# Minibinder replacements at the acylphosphatase interface

The target is acylphosphatase from Archelosauria.

Target sequence: MSALAKASGALKSVDYEVFGRVQGVCFRMYTEEEARKLGVVGWVKNPSQGTVTGQVQGPEDKVNAMKSWLSKVGSPSSRIDRTNFSNEKEISKLDFSGFSTRY

Starting binder: MLAELRRRIEEVRRLVYRLARQGWSSRQLARVLERYSIELEGIAAATGDERLREAVDMAFDEMVADPEFRSLFFPQ

Computed backbone of the complex, before any changes:
Amino acid sequence: MSALAKASGALKSVDYEVFGRVQGVCFRMYTEEEARKLGVVGWVKNPSQGTVTGQVQGPEDKVNAMKSWLSKVGSPSSRIDRTNFSNEKEISKLDFSGFSTRY
Amino acid sequence: MLAELRRRIEEVRRLVYRLARQGWSSRQLARVLERYSIELEGIAAATGDERLREAVDMAFDEMVADPEFRSLFFPQ
């Protein structure tokens, strides 16, 4: 049994919307890869208004790292103009088993 | 229109493989994929037909789910 399983504390959930030149499969693919690396769960979608939306859930420190990536990094040639986060809250359990693309 | 967009998506897949064989880096390949996928997904989204938008998004996601193709972007 590992004490590190508890090191980050609470599980968090946050919704996001990324504005900019961010639509397309490349942004989705890189978002999924970053989520996999960090061990966060949730989903990503390209809604018709041309943004990227989704949810991220996981240990607070990993969710914070994902928020930073969604705000500052993105896929290789994306242009992130701004990122909105909403509905940030502590949760008692994860609502997803992995990170996936929604349609 | 879906058949035409699928044909263009296949052309993108072939282009990326061709550039990879020519030695283009993962970042260069990602820029190519990004440019064309934004264009083609955008065409579908602009129709207002949600079924078409979803089909085109899914076709691209299926393409990048292929492990061989995906490895072009995330090499070891």
């Amino acid at each position: 049994m590992s004490a590190l399983a508890k090191a980050s504390g609470a599980l968090k959930s946050v919704d996001y919307e990324v504005f900019g030149r961010v639509q397309g499969v490349c942004f989705r693919m890189y978002t999924e890869e970053e989520a996999r690396k960090l061990g966060v769960v949730g989903w990503v979608k390209n809604p018709s208004q041309g943004t990227v939306t989704g949810q991220v859930q996981g240990p607070e420190d990993k969710v914070n790292a994902m928020k930073s990536w969604l705000s500052k990094v993105g896929s290789p040639s994306s242009r992130i103009d701004r990122t909105n986060f909403s509905n940030e809250k502590e949760i008692s359990k994860l609502d997803f088993s992995g990170f996936s693309t929604r349609y | 229109m879906l058949a035409e967009l699928r044909r263009r998506i296949e052309e993108v897949r072939r282009l990326v493989y061709r550039l990879a064989r020519q030695g283009w880096s993962s970042r260069q390949l990602a820029r190519v994929l990004e440019r064309y996928s934004i264009e083609l997904e955008g065409i579908a989204a602009a129709t207002g037909d949600e079924r078409l938008r979803e089909a085109v998004d899914m076709a691209f996601d299926e393409m990048v789910a292929d492990p061989e193709f995906r490895s072009l972007f995330f090499p070891q």

All structures here are predicted, and the binding outcomes are computed from them rather than measured.

## Binder helix 3 and the middle of helix 2

Step 1 makes E54I/M58R in the starting binder, the first reference. Both old residues sit on helix 3 and rest against target Tyr103. The binder with E54I/M58R is predicted to be a stronger hit and becomes the reference. Ile54 and Arg58 touch the same tyrosine, so the contacts do not explain the gain, and neither replacement can be credited alone.

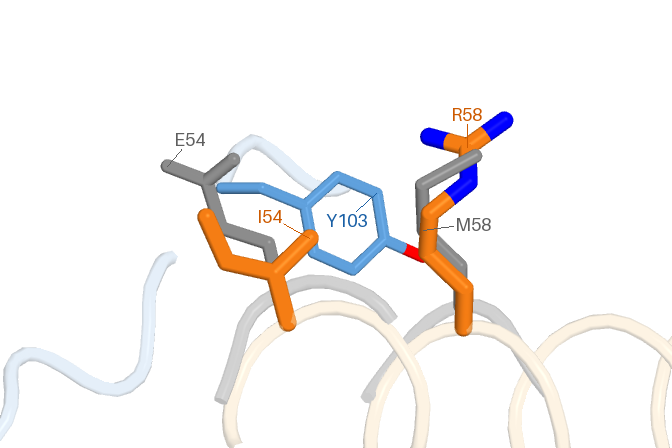
E54I/M58R beside target Tyr103, with old side chains in gray, new ones in orange and target residues in blue. Dashes in these pictures mark polar contacts in a single prediction; the discussion ignores those that don't recur across predictions.

Step 2, L33F, replaces a helix 2 leucine that lies against target Val25 and Cys26. With L33F, affinity will probably decrease, so the leucine stays. Phe33 meets the same two residues, but binder Ser37 no longer packs against target Val25. The ring may be too bulky to fit without disturbing its neighbor.

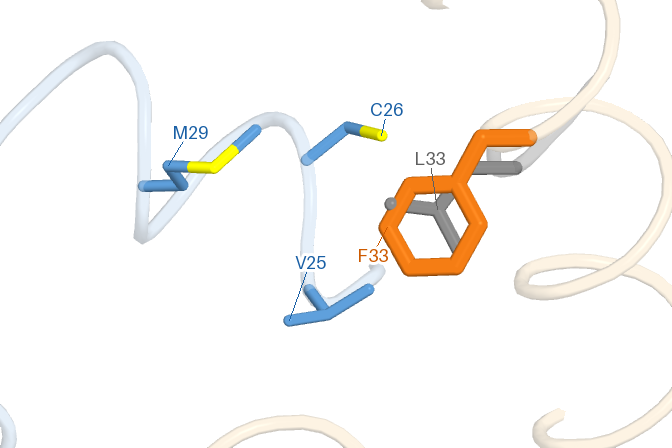
L33F with target Val25, Cys26 and Met29.

Step 3 is R31Q/E41Y, on helix 2. Binder Arg31 only grazes target Pro76 and Ser77, while binder Glu41 touches target Gly24, hydrogen-bonds to the Val25 backbone and forms a salt bridge with Arg28. The prediction for R31Q/E41Y: a worse binder, which is set aside. Gln31 has no lasting contact. Tyr41 lies against target Gln23 and Gly24 and hydrogen-bonds to Gln23. Losing the salt bridge and backbone bond is a plausible cost, though the replacements are not tested separately.

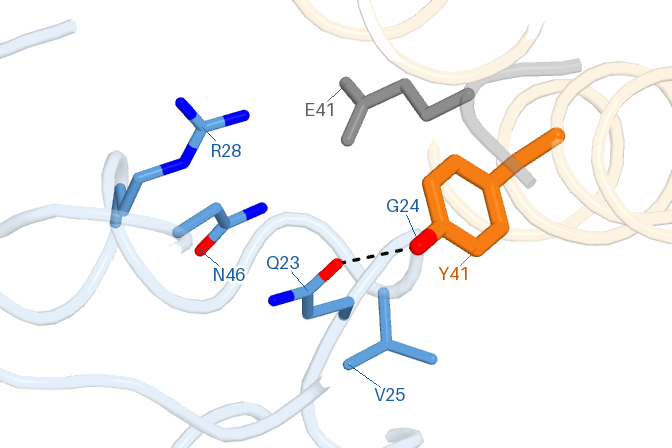
E41Y with target Gln23, Gly24, Val25 and Arg28.

Step 4, I54V/R58K, returns to the helix 3 pair resting on target Tyr103. Compared with the reference, its predicted binding is judged equivalent, and Ile54 and Arg58 stay. Both smaller side chains still reach the tyrosine, which suggests some latitude in size here.

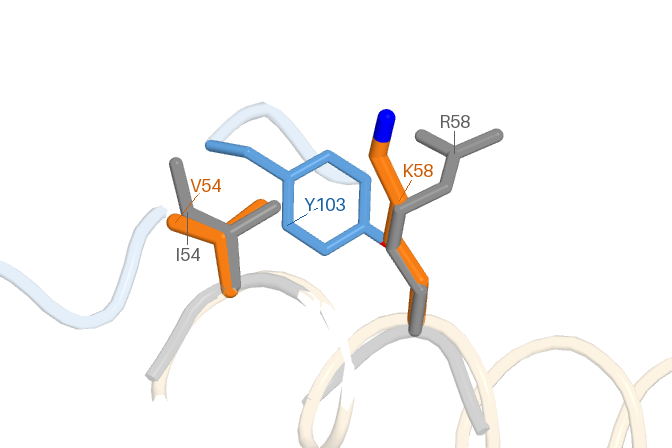
I54V/R58K beside target Tyr103.

## Binder helix 2 and the target's Pro76–Ser77 loop

Step 5, R31G, removes the side chain that brushes target Pro76 and Ser77. The binder carrying R31G is expected to match the reference, which is retained. Gly31 just reaches Ser77, and binder Glu34 gains a hydrogen bond to the backbone of target Ser78. The arginine seems to contribute little.

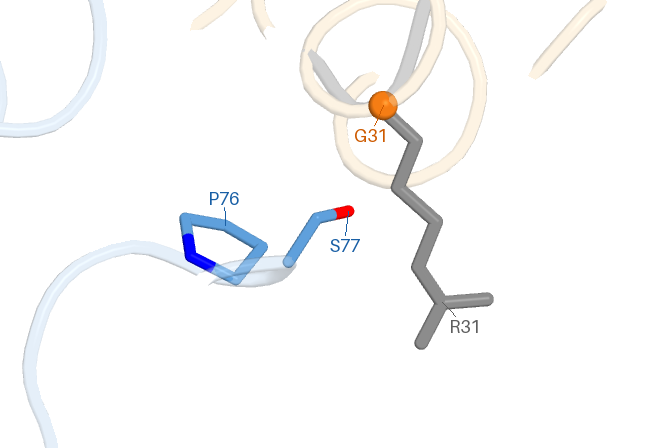
R31G with target Pro76 and Ser77.

Step 6, A30I, enlarges a helix 2 alanine nestled against target Tyr30 and Pro76. The model output for A30I is severely impaired binding, and the alanine stays. Ile30 touches target Cys26 and Tyr30 but no longer Pro76. A branched side chain probably keeps the helix from lying close to the target here.

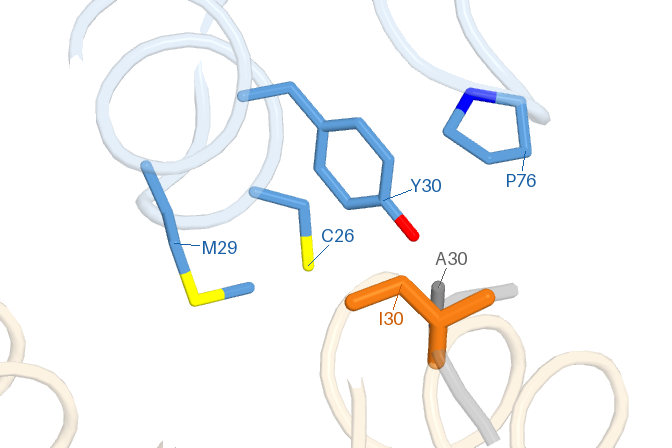
A30I with target Cys26, Met29, Tyr30 and Pro76.

Step 7 is E34D/V64A. On helix 2, Glu34 contacts target Cys26 and Ser77 and hydrogen-bonds to Ser75 and the Ser77 backbone. On helix 3, Val64 touches target Val25 and Met29. The binder with E34D/V64A is a stronger predicted hit and becomes the reference.

Asp34 sits against target Gly24, Cys26 and Ser77, with hydrogen bonds to Ser77 and the backbone of Val25 and Cys26. Ala64 keeps only the Met29 contact. Backbone NH groups at the start of a helix, where target Val25 and Cys26 lie, are good partners for a carboxylate, and the shorter aspartate may reach them better. The gain still belongs to the pair.

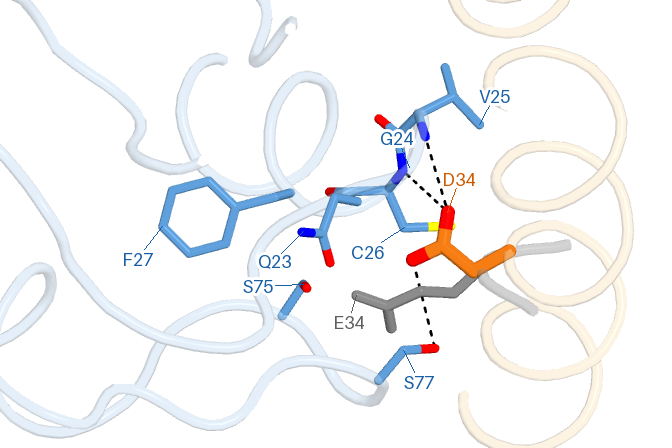
E34D with target Gly24, Val25, Cys26, Ser75 and Ser77.

Step 8, R31V, again replaces the arginine that skims target Pro76 and Ser77. With R31V, affinity will probably stay put, and the reference is unchanged. Val31 settles against Ser77, while binder Arg53 loses contact with target Ser48. Taken with R31G, this suggests a tolerant position.

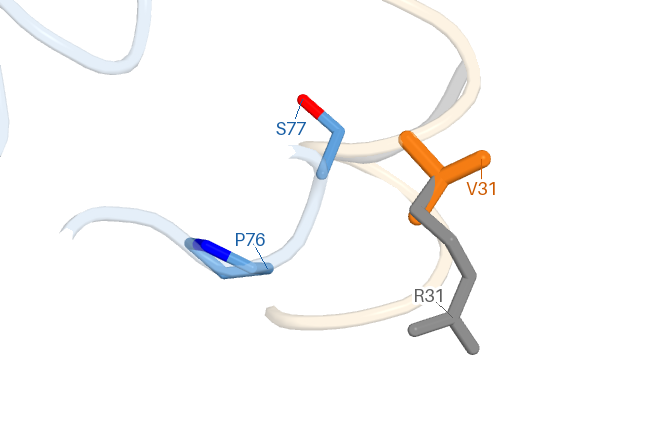
R31V with target Pro76 and Ser77.

Step 9, D34V, removes the carboxylate bonded to target Ser77 and the Val25 and Cys26 backbone. The prediction for D34V: a worse binder, so Asp34 stays. Val34 still touches Cys26 and Ser77, but its side chain cannot hydrogen-bond, and binder Ser37 also loses its hold on target Val25. Packing alone apparently cannot replace this polar network.

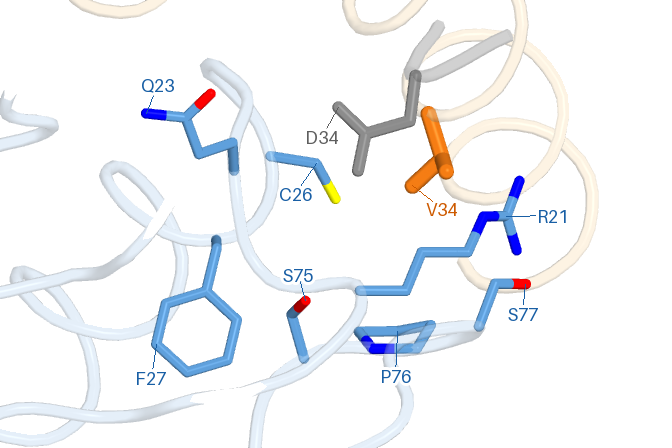
D34V with target Gln23, Cys26, Ser75 and Ser77.

Step 10, D34M/F60R, changes the same hydrogen-bonding aspartate and a helix 3 phenylalanine that rests on target Val25. Against the reference, its modelled binding is judged far worse, and both replacements are dropped. Met34 touches target Cys26 and Ser77 without hydrogen bonds, and Arg60 puts a positive charge near target Arg28. Lost bonds, lost packing on Val25 and repulsion may all contribute.

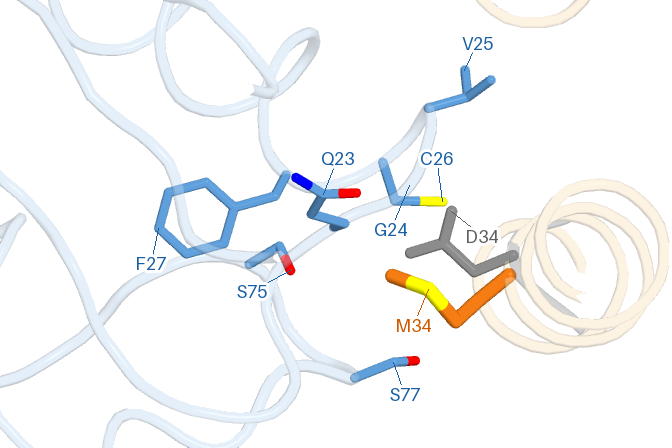
D34M with target Gly24, Val25, Cys26 and Ser77.

Step 11, A30N/F60W, enlarges the alanine against target Tyr30 and Pro76 and the phenylalanine against target Val25. The binder carrying both is predicted to fall far short of the reference and is discarded. Both new residues keep those partners, and Asn30 adds a hydrogen bond to Tyr30, but binder Asp34 loses its Gly24 contact and Val25 backbone bond. Crowding at binder position 30 would agree with A30I, although the tryptophan may share the blame.

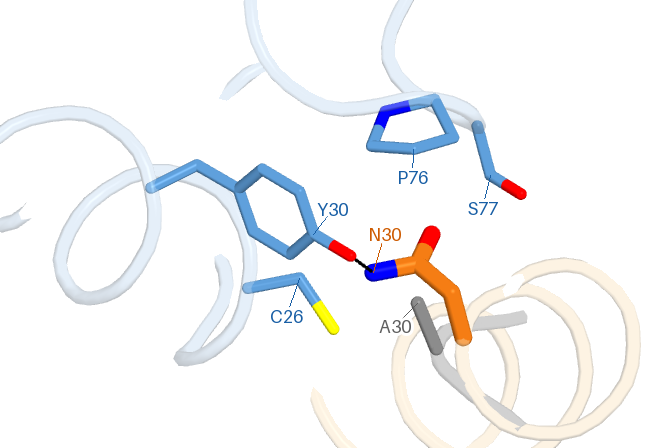
A30N with target Cys26, Tyr30, Pro76 and Ser77.

## Around target Val25, Arg28 and Tyr103

Step 12, D57M, replaces a helix 3 aspartate that leans on target Tyr103. The model output for D57M is improved binding, and this design becomes the reference. Met57 contacts both target Arg28 and Tyr103. Its flexible, nonpolar side chain probably covers the arginine's aliphatic stem and the aromatic ring better than a short carboxylate can.

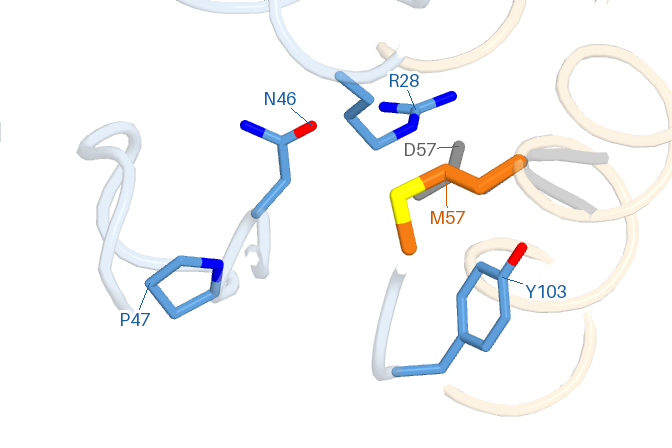
D57M with target Arg28, Asn46, Pro47 and Tyr103.

Step 13, S37F, replaces a helix 2 serine that touches target Val25 and hydrogen-bonds to its backbone. The binder with S37F is a weaker predicted hit, and the serine stays. Phe37 lies on target Gly24 and Val25 without that bond, and binder Glu41 loses its salt bridge to target Arg28. The site appears to suit a small polar residue.

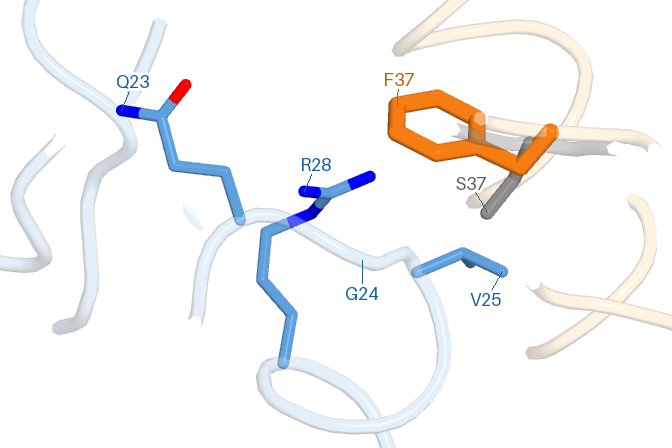
S37F with target Gln23, Gly24, Val25 and Arg28.

Step 14, S37M/F74M, changes the serine bonded to target Val25 and a binder loop phenylalanine that spans target Met29, Tyr30 and Glu33. With this pair, affinity will probably drop sharply, so neither is kept. Met74 retains the same partners. Met37, like Phe37, touches target Gly24 and Val25 without the hydrogen bond, and binder Glu41 again loses its salt bridge. Bulk at position 37 is likely part of the cost, and losing the aromatic ring at 74 may add to it.

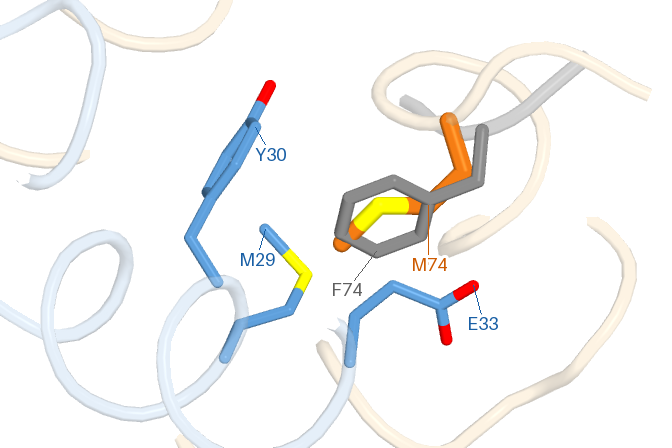
F74M with target Met29, Tyr30 and Glu33.

## Along the target helix from Met29 to Arg36

Step 15 is R70G/F74V. Arg70, on binder helix 4, forms a salt bridge with target Glu33 and lies near the like-charged Arg36. Binder Phe74 covers target Met29, Tyr30 and Glu33. The prediction for R70G/F74V: a much worse binder, which is not carried forward. Val74 makes no stable contact, and the Gly70 backbone hydrogen-bonds to target Arg21, away from its former site. Trimming both side chains seems to let the binder shift into a different pose.

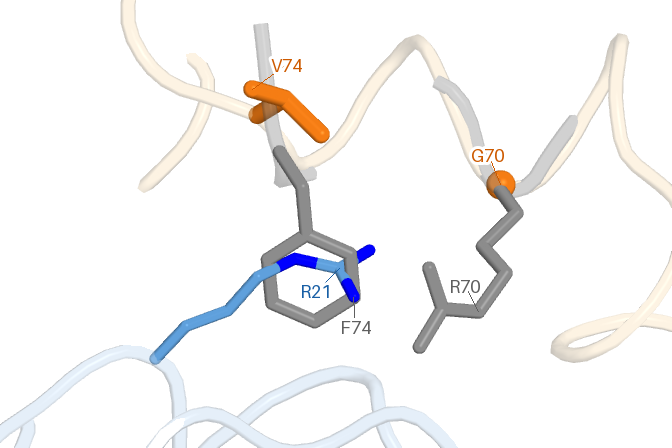
R70G/F74V near target Arg21, with the old binder laid onto the new pose.

Step 16 is S26I/A64E. Ser26, on binder helix 2, only brushes target Tyr30, and binder Ala64 touches target Met29. Compared with the reference, predicted binding is judged far worse, and the reference stands. Ile26 meets target Pro76 and Glu64 meets target Val25 and Met29, while binder Ala30 loses both its usual partners. A charge against a hydrophobic patch, a displaced helix 2, or both could be responsible.

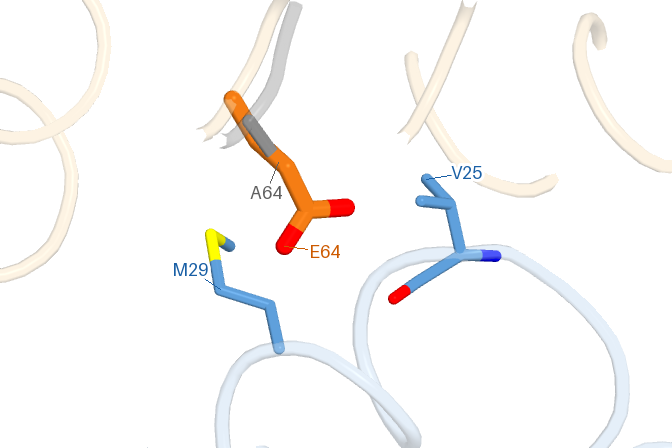
A64E with target Val25 and Met29.

## The whole interface

The best design is the reference from step 12, carrying E34D/E54I/D57M/M58R/V64A. It is predicted to bind far better than the starting binder, and its interface is modelled with confidence.

Final binder: MLAELRRRIEEVRRLVYRLARQGWSSRQLARVLDRYSIELEGIAAATGDERLRIAVMRAFDEMAADPEFRSLFFPQ

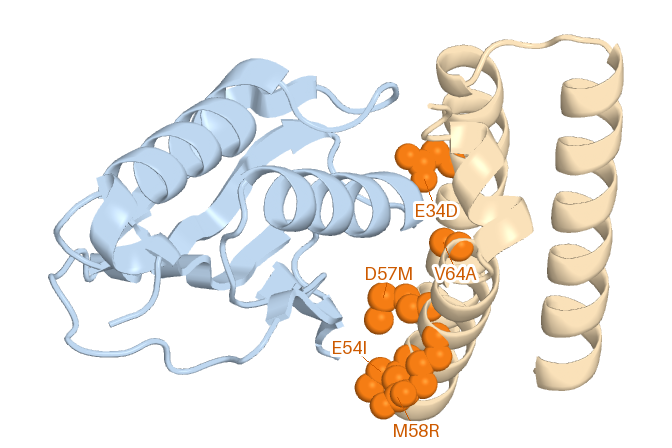
The final complex, with the target in pale blue, the binder in pale orange and side chains that differ from the start as orange spheres.

On binder helix 2, the predictions favor a close fit: alanine at 30, leucine over phenylalanine at 33, and short hydrogen-bonding side chains, Asp34 and Ser37, facing the target backbone around Val25. Position 31 is permissive. Binder Glu41 and Asp61 form salt bridges with target Arg28, though neither is tested alone.

On helix 3, they favor methionine at 57 against target Arg28 and Tyr103, with either Ile54/Arg58 or Val54/Lys58 alongside. Nonpolar binder residues Phe60, Ala64, Phe73 and Phe74 cover target Val25, Met29 and Tyr30, and binder Arg70 pairs with target Glu33. Support for these last five positions comes only from contacts and paired replacements.

The predictions disfavor added bulk at binder positions 30, 33 and 37, and nonpolar residues at 34. Less certainly, they argue against placing a charge at 60 or 64, or trimming 70 and 74 together.